# Minibinder design against a bacterial ASCH domain-containing protein

The target was an ASCH domain-containing protein from bacteria.

Target sequence: MKRIQFVSDPLVEQIIEGKKTASVAKVGEVEHDEDEYNSALVVGEYYAVYDSQFIHKCTIRIAAMELCRWNAIPERLWRGETNASAEEFKQDHLDYFHNPPEDFEFIAYYFELTEIVNSACVGYSNLT

Starting minibinder: QSNKDRKYSMREAKQIAYVLYAREPPEKVQKPNYLDIYKQLIKNFRKFIREEGLPSSGDIDSLEFTREELDEIIEKFLKEYLKSQ

Predicted starting complex, target first:
Amino acid sequence: MKRIQFVSDPLVEQIIEGKKTASVAKVGEVEHDEDEYNSALVVGEYYAVYDSQFIHKCTIRIAAMELCRWNAIPERLWRGETNASAEEFKQDHLDYFHNPPEDFEFIAYYFELTEIVNSACVGYSNLT
Amino acid sequence: QSNKDRKYSMREAKQIAYVLYAREPPEKVQKPNYLDIYKQLIKNFRKFIREEGLPSSGDIDSLEFTREELDEIIEKFLKEYLKSQ
């Protein structure tokens, strides 16, 4: 199964709580995985979500992706990031994107929770 | 700084081409193999770049694109690729 790690554990908890349904990636970011297909964000694919200590906490499926610009933050994106506005989204991501210009491009990906690993009620991954 | 000054690598170009493609996947497949769709797009994008003759050496992985060049080549590729689907 492909992997996504969040260095911020509160973000992983937001996914598990069903609150966070979107995230971002930098265009051309290289993962430590040597297989390009294992590091790729692919619509319809499943990803094991890891926390800051590399513990598998949950599984998500990517439902959609889009190319975004800094000056036009989609409502679906800032809502899925648990923000109250595009301005709050931009404040929260200034450091991650290194104070990007207004026309800066990045990737949004949208996902749904499919499994919670460390719950007593957690079942096996739902492979399709 | 502006994206107009940004240079895009072949890796970045492939990812952008895929993201723009994934918005309108073929509707004929009821249960698509999403990873195969991704692999096929990347393979065909690389083939398209090579057939355009851009690098005289044939090493397309060293190519860099301006945003304007990338817009033009992705638009042309997707127009042809979607016809072949």

All structures and binding outcomes here were predicted by computation, not measured.

## 1. Y18Q

In helix 1 of the starting design, the initial reference, Tyr18 lay against target Val42 and hydrogen-bonded to the backbone of target Val43. With Y18Q, predicted recognition of the target was poorer than in the reference. Glutamine only grazed target Leu41, Val42, Val43 and Met65, and the hydrogen bond disappeared. A flexible amide probably covered this nonpolar patch less well than a ring.

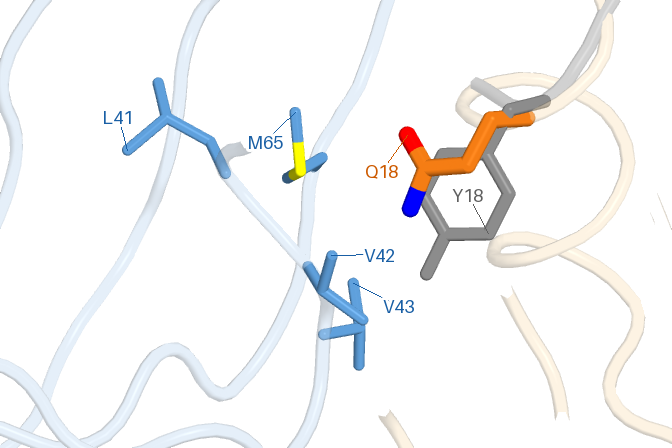
Y18Q beside target Leu41, Val42, Val43 and Met65, with the old side chain gray, the new one orange and target residues blue. In every panel, a dashed line is a polar contact in that particular model; the text follows the consensus of the predictions, so the two can differ.

## 2. Y18F

This candidate removed just the hydroxyl of binder Tyr18, the residue bonded to the target's Val43 backbone. It looked like a worse binder than the reference in the model. Phenylalanine still met target Val42 but made no hydrogen bond, and binder Val19 lost touch with target Ile107. The ring alone was apparently not enough.

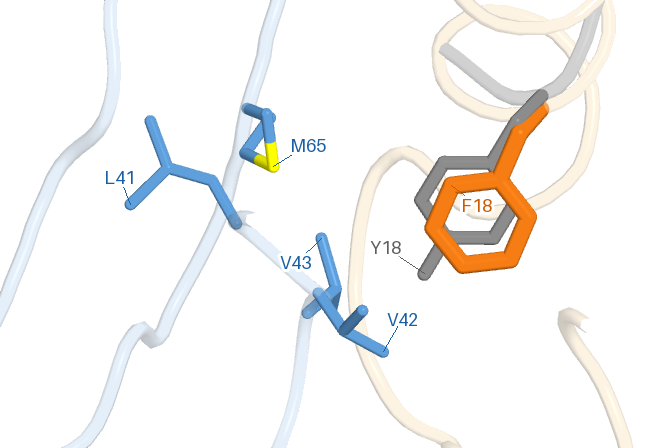
Y18F with target Leu41, Val42, Val43 and Met65.

## 3. R6K

Arg6, in the binder's N-terminal loop, only brushed target Val27, Phe104 and Glu105. The R6K variant's predicted affinity stayed about level with the reference. Lysine kept the positive charge but made no lasting target contact, suggesting that the arginine's glancing contacts mattered little.

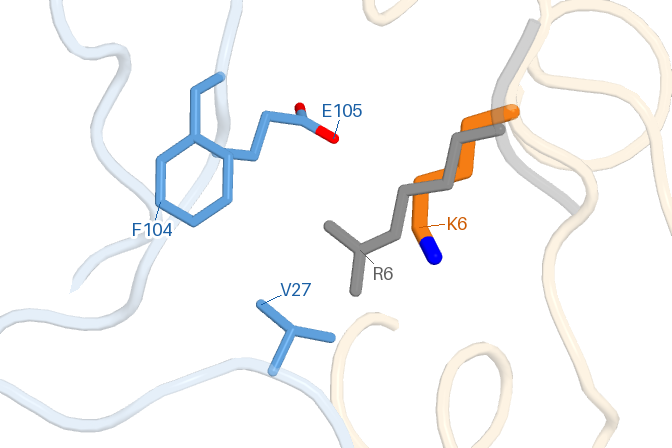
R6K near target Val27, Phe104 and Glu105.

## 4. E12I

Glu12, in binder helix 1, rested against target Val27. With E12I, predicted recognition was far poorer than in the reference. The variant could not be placed reliably on the target, so its contacts offered no explanation. Isoleucine might seem a natural partner for valine, but its branched shape or the loss of charge may have been unsuitable here.

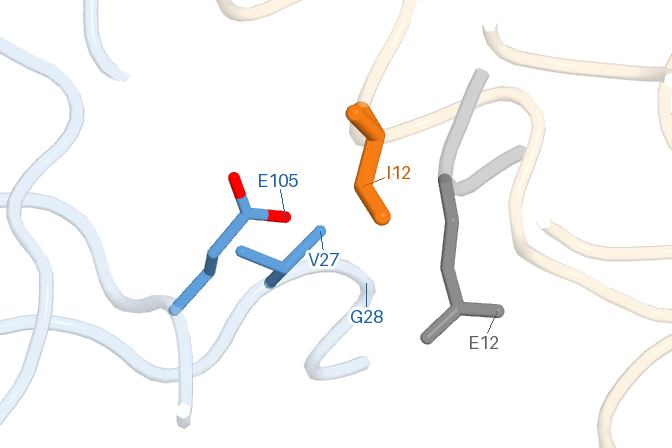
E12I laid onto the earlier design's pose, with target Val27, Gly28 and Glu105.

## 5. Q15E

Gln15, in binder helix 1, hydrogen-bonded to the backbone of target Gly28 and touched target Ile107. Q15E looked like neither a better nor a worse binder than the reference in the model. Glutamate bonded to the target backbone at Gly28, Glu29 and Val30, but sat near the like charge of target Glu31. Binder Lys14 switched its salt bridge from target Glu36 to Glu31, and helix 2 lost contact with target Tyr37. Gains and losses may have cancelled.

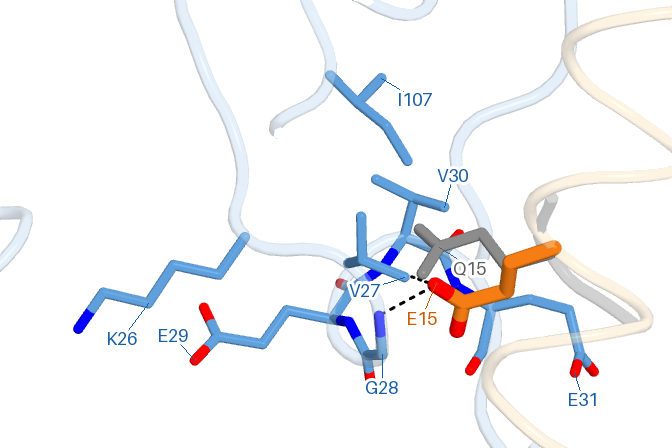
Q15E beside the target's Lys26 to Glu31 stretch and Ile107.

## 6. E75S

Glu75, in binder helix 3, had no persistent contact with the target. The E75S variant's predicted affinity rose above the reference, and it became the new reference. Serine made no steady contact either. Elsewhere, binder Pro25 met target Val43, while binder Asn3 lost a hydrogen bond to the backbone of target Asp103. These shifts did not clearly explain the gain, though shedding a negative charge may have helped against an acidic target.

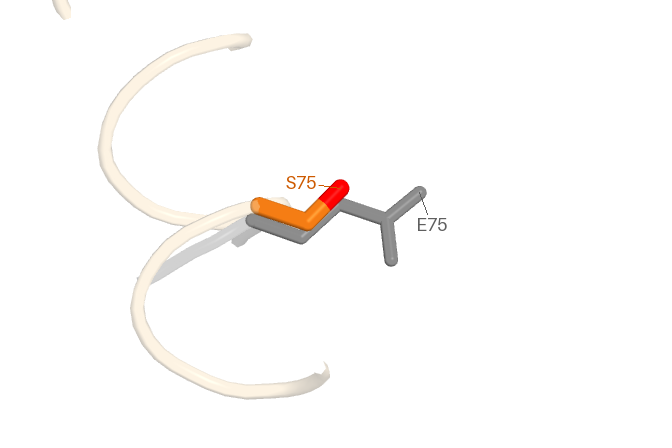
E75S, with no target residue close enough to be drawn.

## 7. Y18M

In the E75S reference, binder Tyr18 still touched target Val42 and bonded to the Val43 backbone. With Y18M, predicted recognition was far poorer than in the reference. Methionine only skimmed target Val42. Together with the glutamine and phenylalanine results, this suggested that the site needed both a ring for packing and a hydroxyl to reach the backbone.

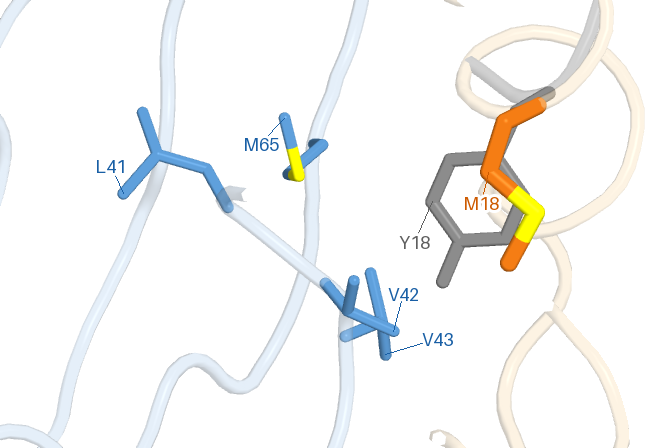
Y18M with target Leu41, Val42, Val43 and Met65.

## 8. Y38F

Tyr38, in binder helix 2, sat against target Ala40 and Val42. Y38F was modelled as about as good a binder as the reference and was not carried forward. Phenylalanine touched target Tyr37 and Val42. This tyrosine had made no hydrogen bond to the target, which probably explained why its hydroxyl was dispensable.

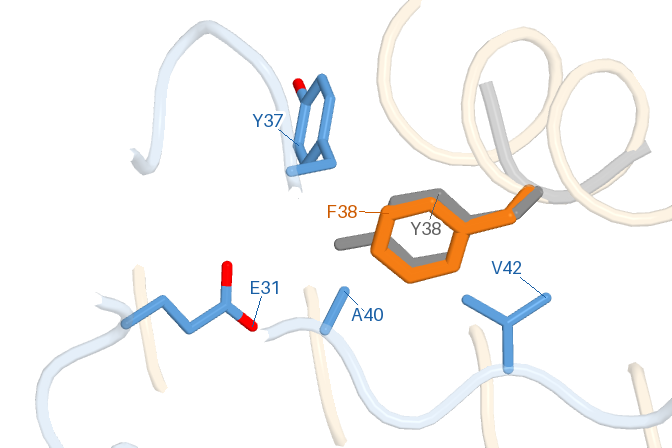
Y38F among target Glu31, Tyr37, Ala40 and Val42.

## 9. Q15N

This substitution shortened binder Gln15, which reached the target's Gly28 backbone and Ile107. Predicted affinity stayed roughly level with the reference. Asparagine bonded to the backbone of target Val27 instead, and binder Arg11 picked up the Gly28 backbone. As with glutamate, the target loop seemed able to accommodate a different polar partner.

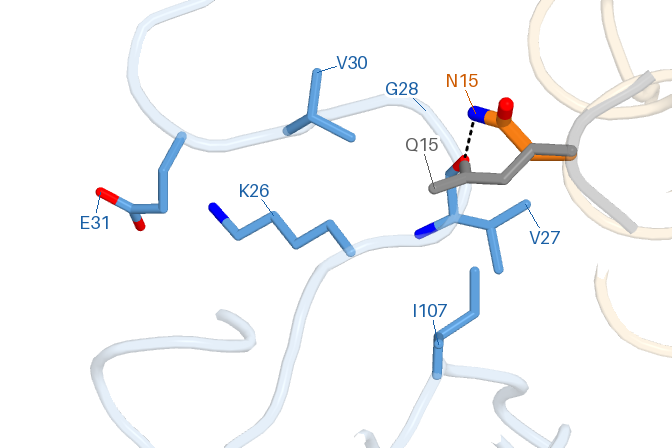
Q15N beside target Val27, Gly28, Val30 and Ile107.

## 10. N3Y

Asn3, in the binder's N-terminal loop, touched target Asp103 and Phe104 and hydrogen-bonded to Asp103 through its own backbone. With N3Y, predicted recognition was poorer than in the reference. Tyrosine kept only the packing against target Asp103. Binder Tyr8 also lost its hydrogen bond to target Glu105, and binder Arg67 its packing there, so the bulky ring may have unsettled this whole edge of the interface.

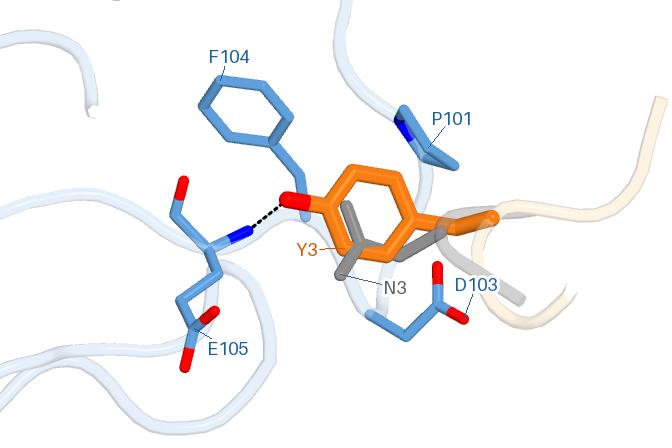
N3Y near target Pro101, Asp103, Phe104 and Glu105.

## 11. L20A

Leu20, in binder helix 1, leaned on target Leu67. The L20A variant looked like a worse binder than the reference in the model. Alanine made no lasting target contact, most likely because its methyl group was too short to preserve the hydrophobic pairing.

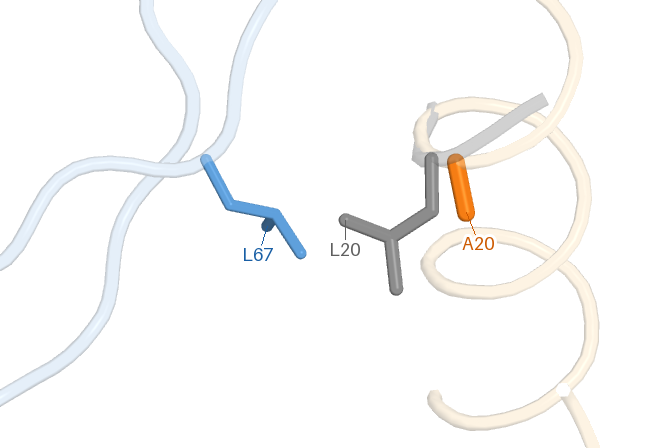
L20A opposite target Leu67.

## 12. R67Y

Arg67, in binder helix 3, lay along target Glu105 and formed a salt bridge with it, despite the nearby positive charge of target Arg69. The R67Y variant's predicted affinity sank far below the reference. No trustworthy binding arrangement emerged, leaving the cause uncertain. Neutral tyrosine could not have kept the salt bridge, which may have been an important anchor.

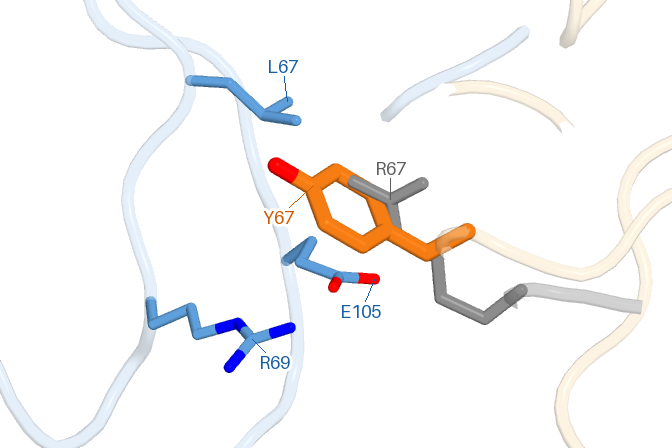
R67Y with target Leu67, Arg69 and Glu105.

## 13. L35K

Leu35, in binder helix 2, made only marginal contact with target Lys2, Val42 and Glu45. With L35K, predicted recognition improved over the reference, and L35K/E75S became the new reference. Lysine settled against target Tyr37, binder Asn3 regained its bond to the target's Asp103 backbone, and binder Glu12 touched target Gly28. Lysine's long chain can lie along an aromatic ring, and its charge may have suited the acidic surroundings, although it formed no salt bridge.

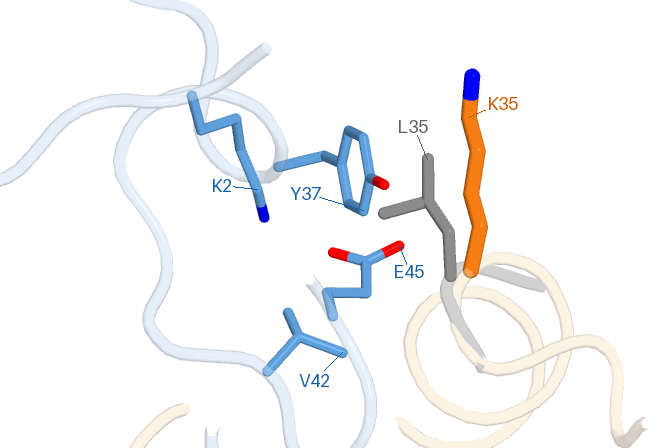
L35K among target Lys2, Tyr37, Val42 and Glu45.

## 14. K4E

Lys4, in the binder's N-terminal loop, only grazed target Asp103. K4E looked like neither a better nor a worse binder than the reference in the model. Glutamate grazed the same aspartate. The position was probably too loosely engaged for a charge reversal to matter.

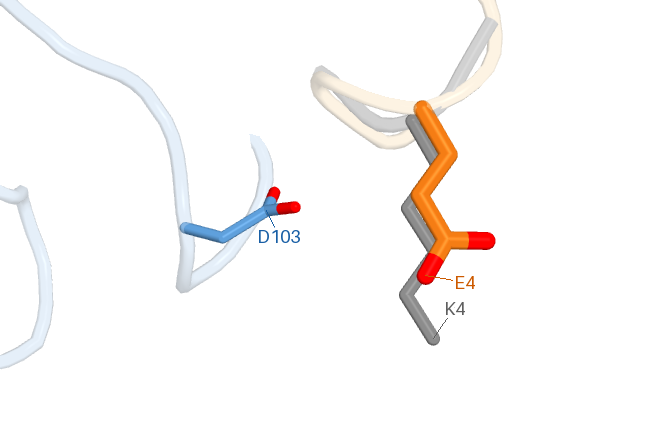
K4E near target Asp103.

## 15. K14M

Lys14, in binder helix 1, formed a salt bridge with target Glu36. The K14M variant's predicted affinity stayed about level with the reference. Methionine gave up the bridge and hardly reached the glutamate. This ion pair apparently added little, as is common when water competes for the charges.

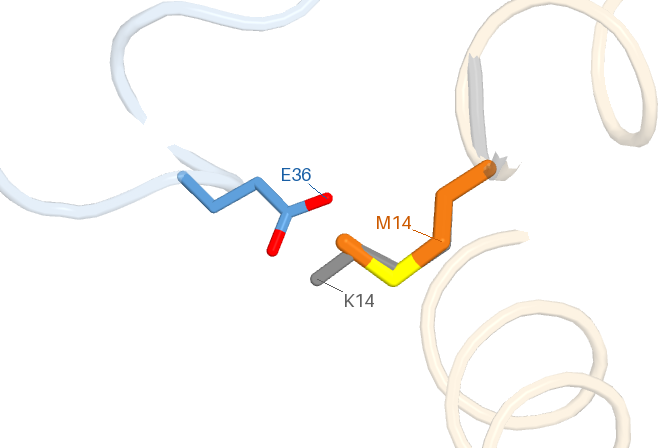
K14M opposite target Glu36.

## 16. Y34I

Tyr34, in binder helix 2, covered target Val43 and Gly44. With Y34I, predicted recognition was poorer than in the reference. Isoleucine touched target Gly44 and Glu45 instead, and binder Ile16 lost contact with target Leu67. A flat ring probably fitted the backbone exposed at the glycine better than a short, branched side chain.

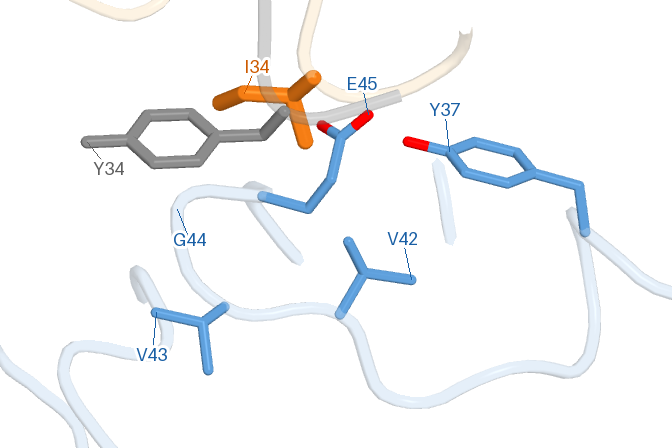
Y34I with target Tyr37, Val42, Val43, Gly44 and Glu45.

## 17. L20P

This candidate put proline into binder helix 1 in place of Leu20, the partner of target Leu67. It looked like a far worse binder than the reference in the model. Proline had no steady target contact, and packing was lost between binder Asn3 and target Phe104 and between binder Arg67 and target Glu105. Like alanine, proline lacked reach, and with no backbone NH it may also have strained the helix.

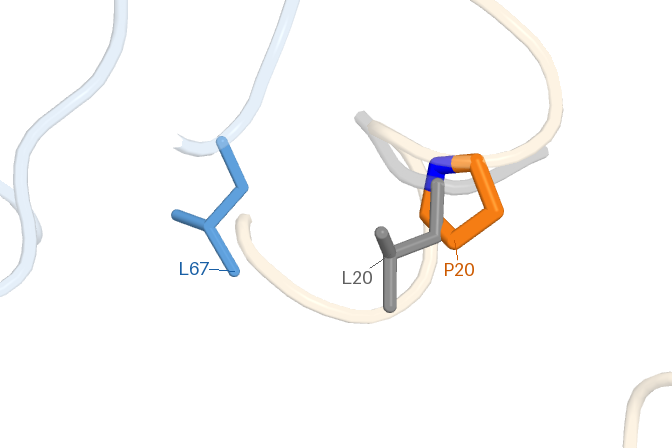
L20P opposite target Leu67.

## 18. Y38F

Y38F was tried again, now in the L35K/E75S reference, where binder Tyr38 touched target Tyr37, Ala40 and Val42. Predicted affinity stayed about level with the reference. Phenylalanine kept those contacts and added target Glu36. In both backgrounds, the ring seemed sufficient without the hydroxyl.

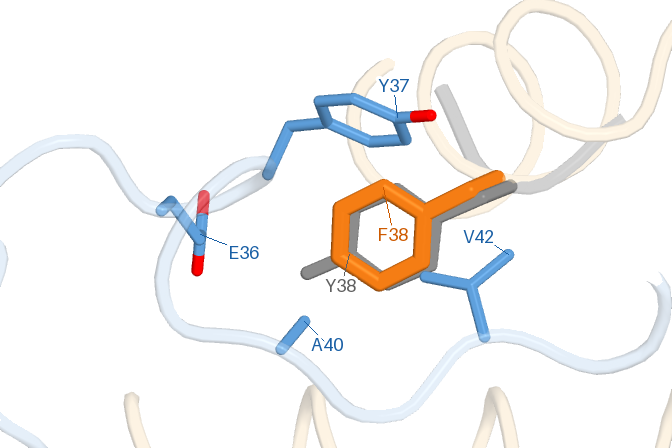
Y38F among target Glu36, Tyr37, Ala40 and Val42.

## 19. L20Q

Here binder Leu20, still resting on target Leu67, was exchanged for a polar residue of similar size. With L20Q, predicted recognition was poorer than in the reference. Glutamine made only faint contact with target Leu67, and binder Ile16 lost its contact there too. Taken with alanine and proline, this suggested that the position needed both reach and a nonpolar tip.

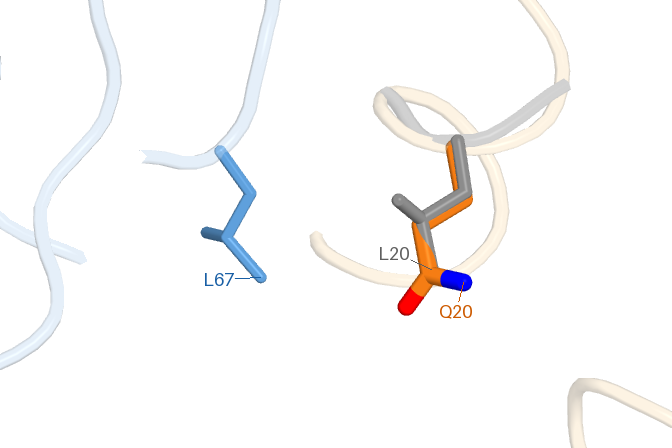
L20Q opposite target Leu67.

## Best design and what the target favored

The best design was L35K/E75S, which had a confidently modelled interface and was predicted to bind far better than the starting design.

Final minibinder: QSNKDRKYSMREAKQIAYVLYAREPPEKVQKPNYKDIYKQLIKNFRKFIREEGLPSSGDIDSLEFTREELDEIISKFLKEYLKSQ

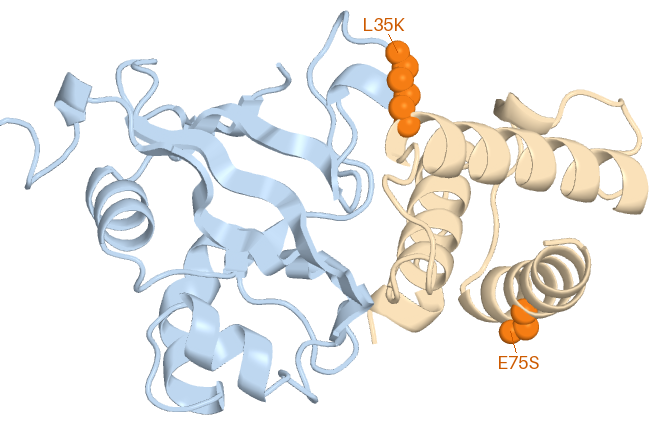
The final complex, with the target pale blue, the binder pale orange and the side chains changed by L35K/E75S as orange spheres.

The predictions favored keeping binder helix 1 against the target's nonpolar surface. Position 18 called for tyrosine, with its ring against target Val42 and its hydroxyl at the Val43 backbone. Position 20 did best with leucine facing target Leu67, alongside binder Ile16 and Val19, which were never varied. In helix 2, the models preferred tyrosine at 34 over target Val43 and Gly44, lysine at 35 beside target Tyr37, and either tyrosine or phenylalanine at 38.

On the target's Asp103 to Glu105 edge, the predictions favored a compact asparagine at binder position 3 and a salt-bridging arginine at 67. They also preferred glutamate to isoleucine at 12, and serine to glutamate at 75, away from the interface, both for unclear reasons. Binder positions 4, 6 and 14 tolerated the substitutions tried, and 15 accepted other polar side chains able to bond to the target's loop backbone.

The changes to avoid, by these predictions, were removing the hydroxyl or ring at binder position 18, placing a short, polar or helix-breaking residue at 20, trading the ring at 34 for isoleucine, and putting isoleucine at 12 or tyrosine at 3 or 67.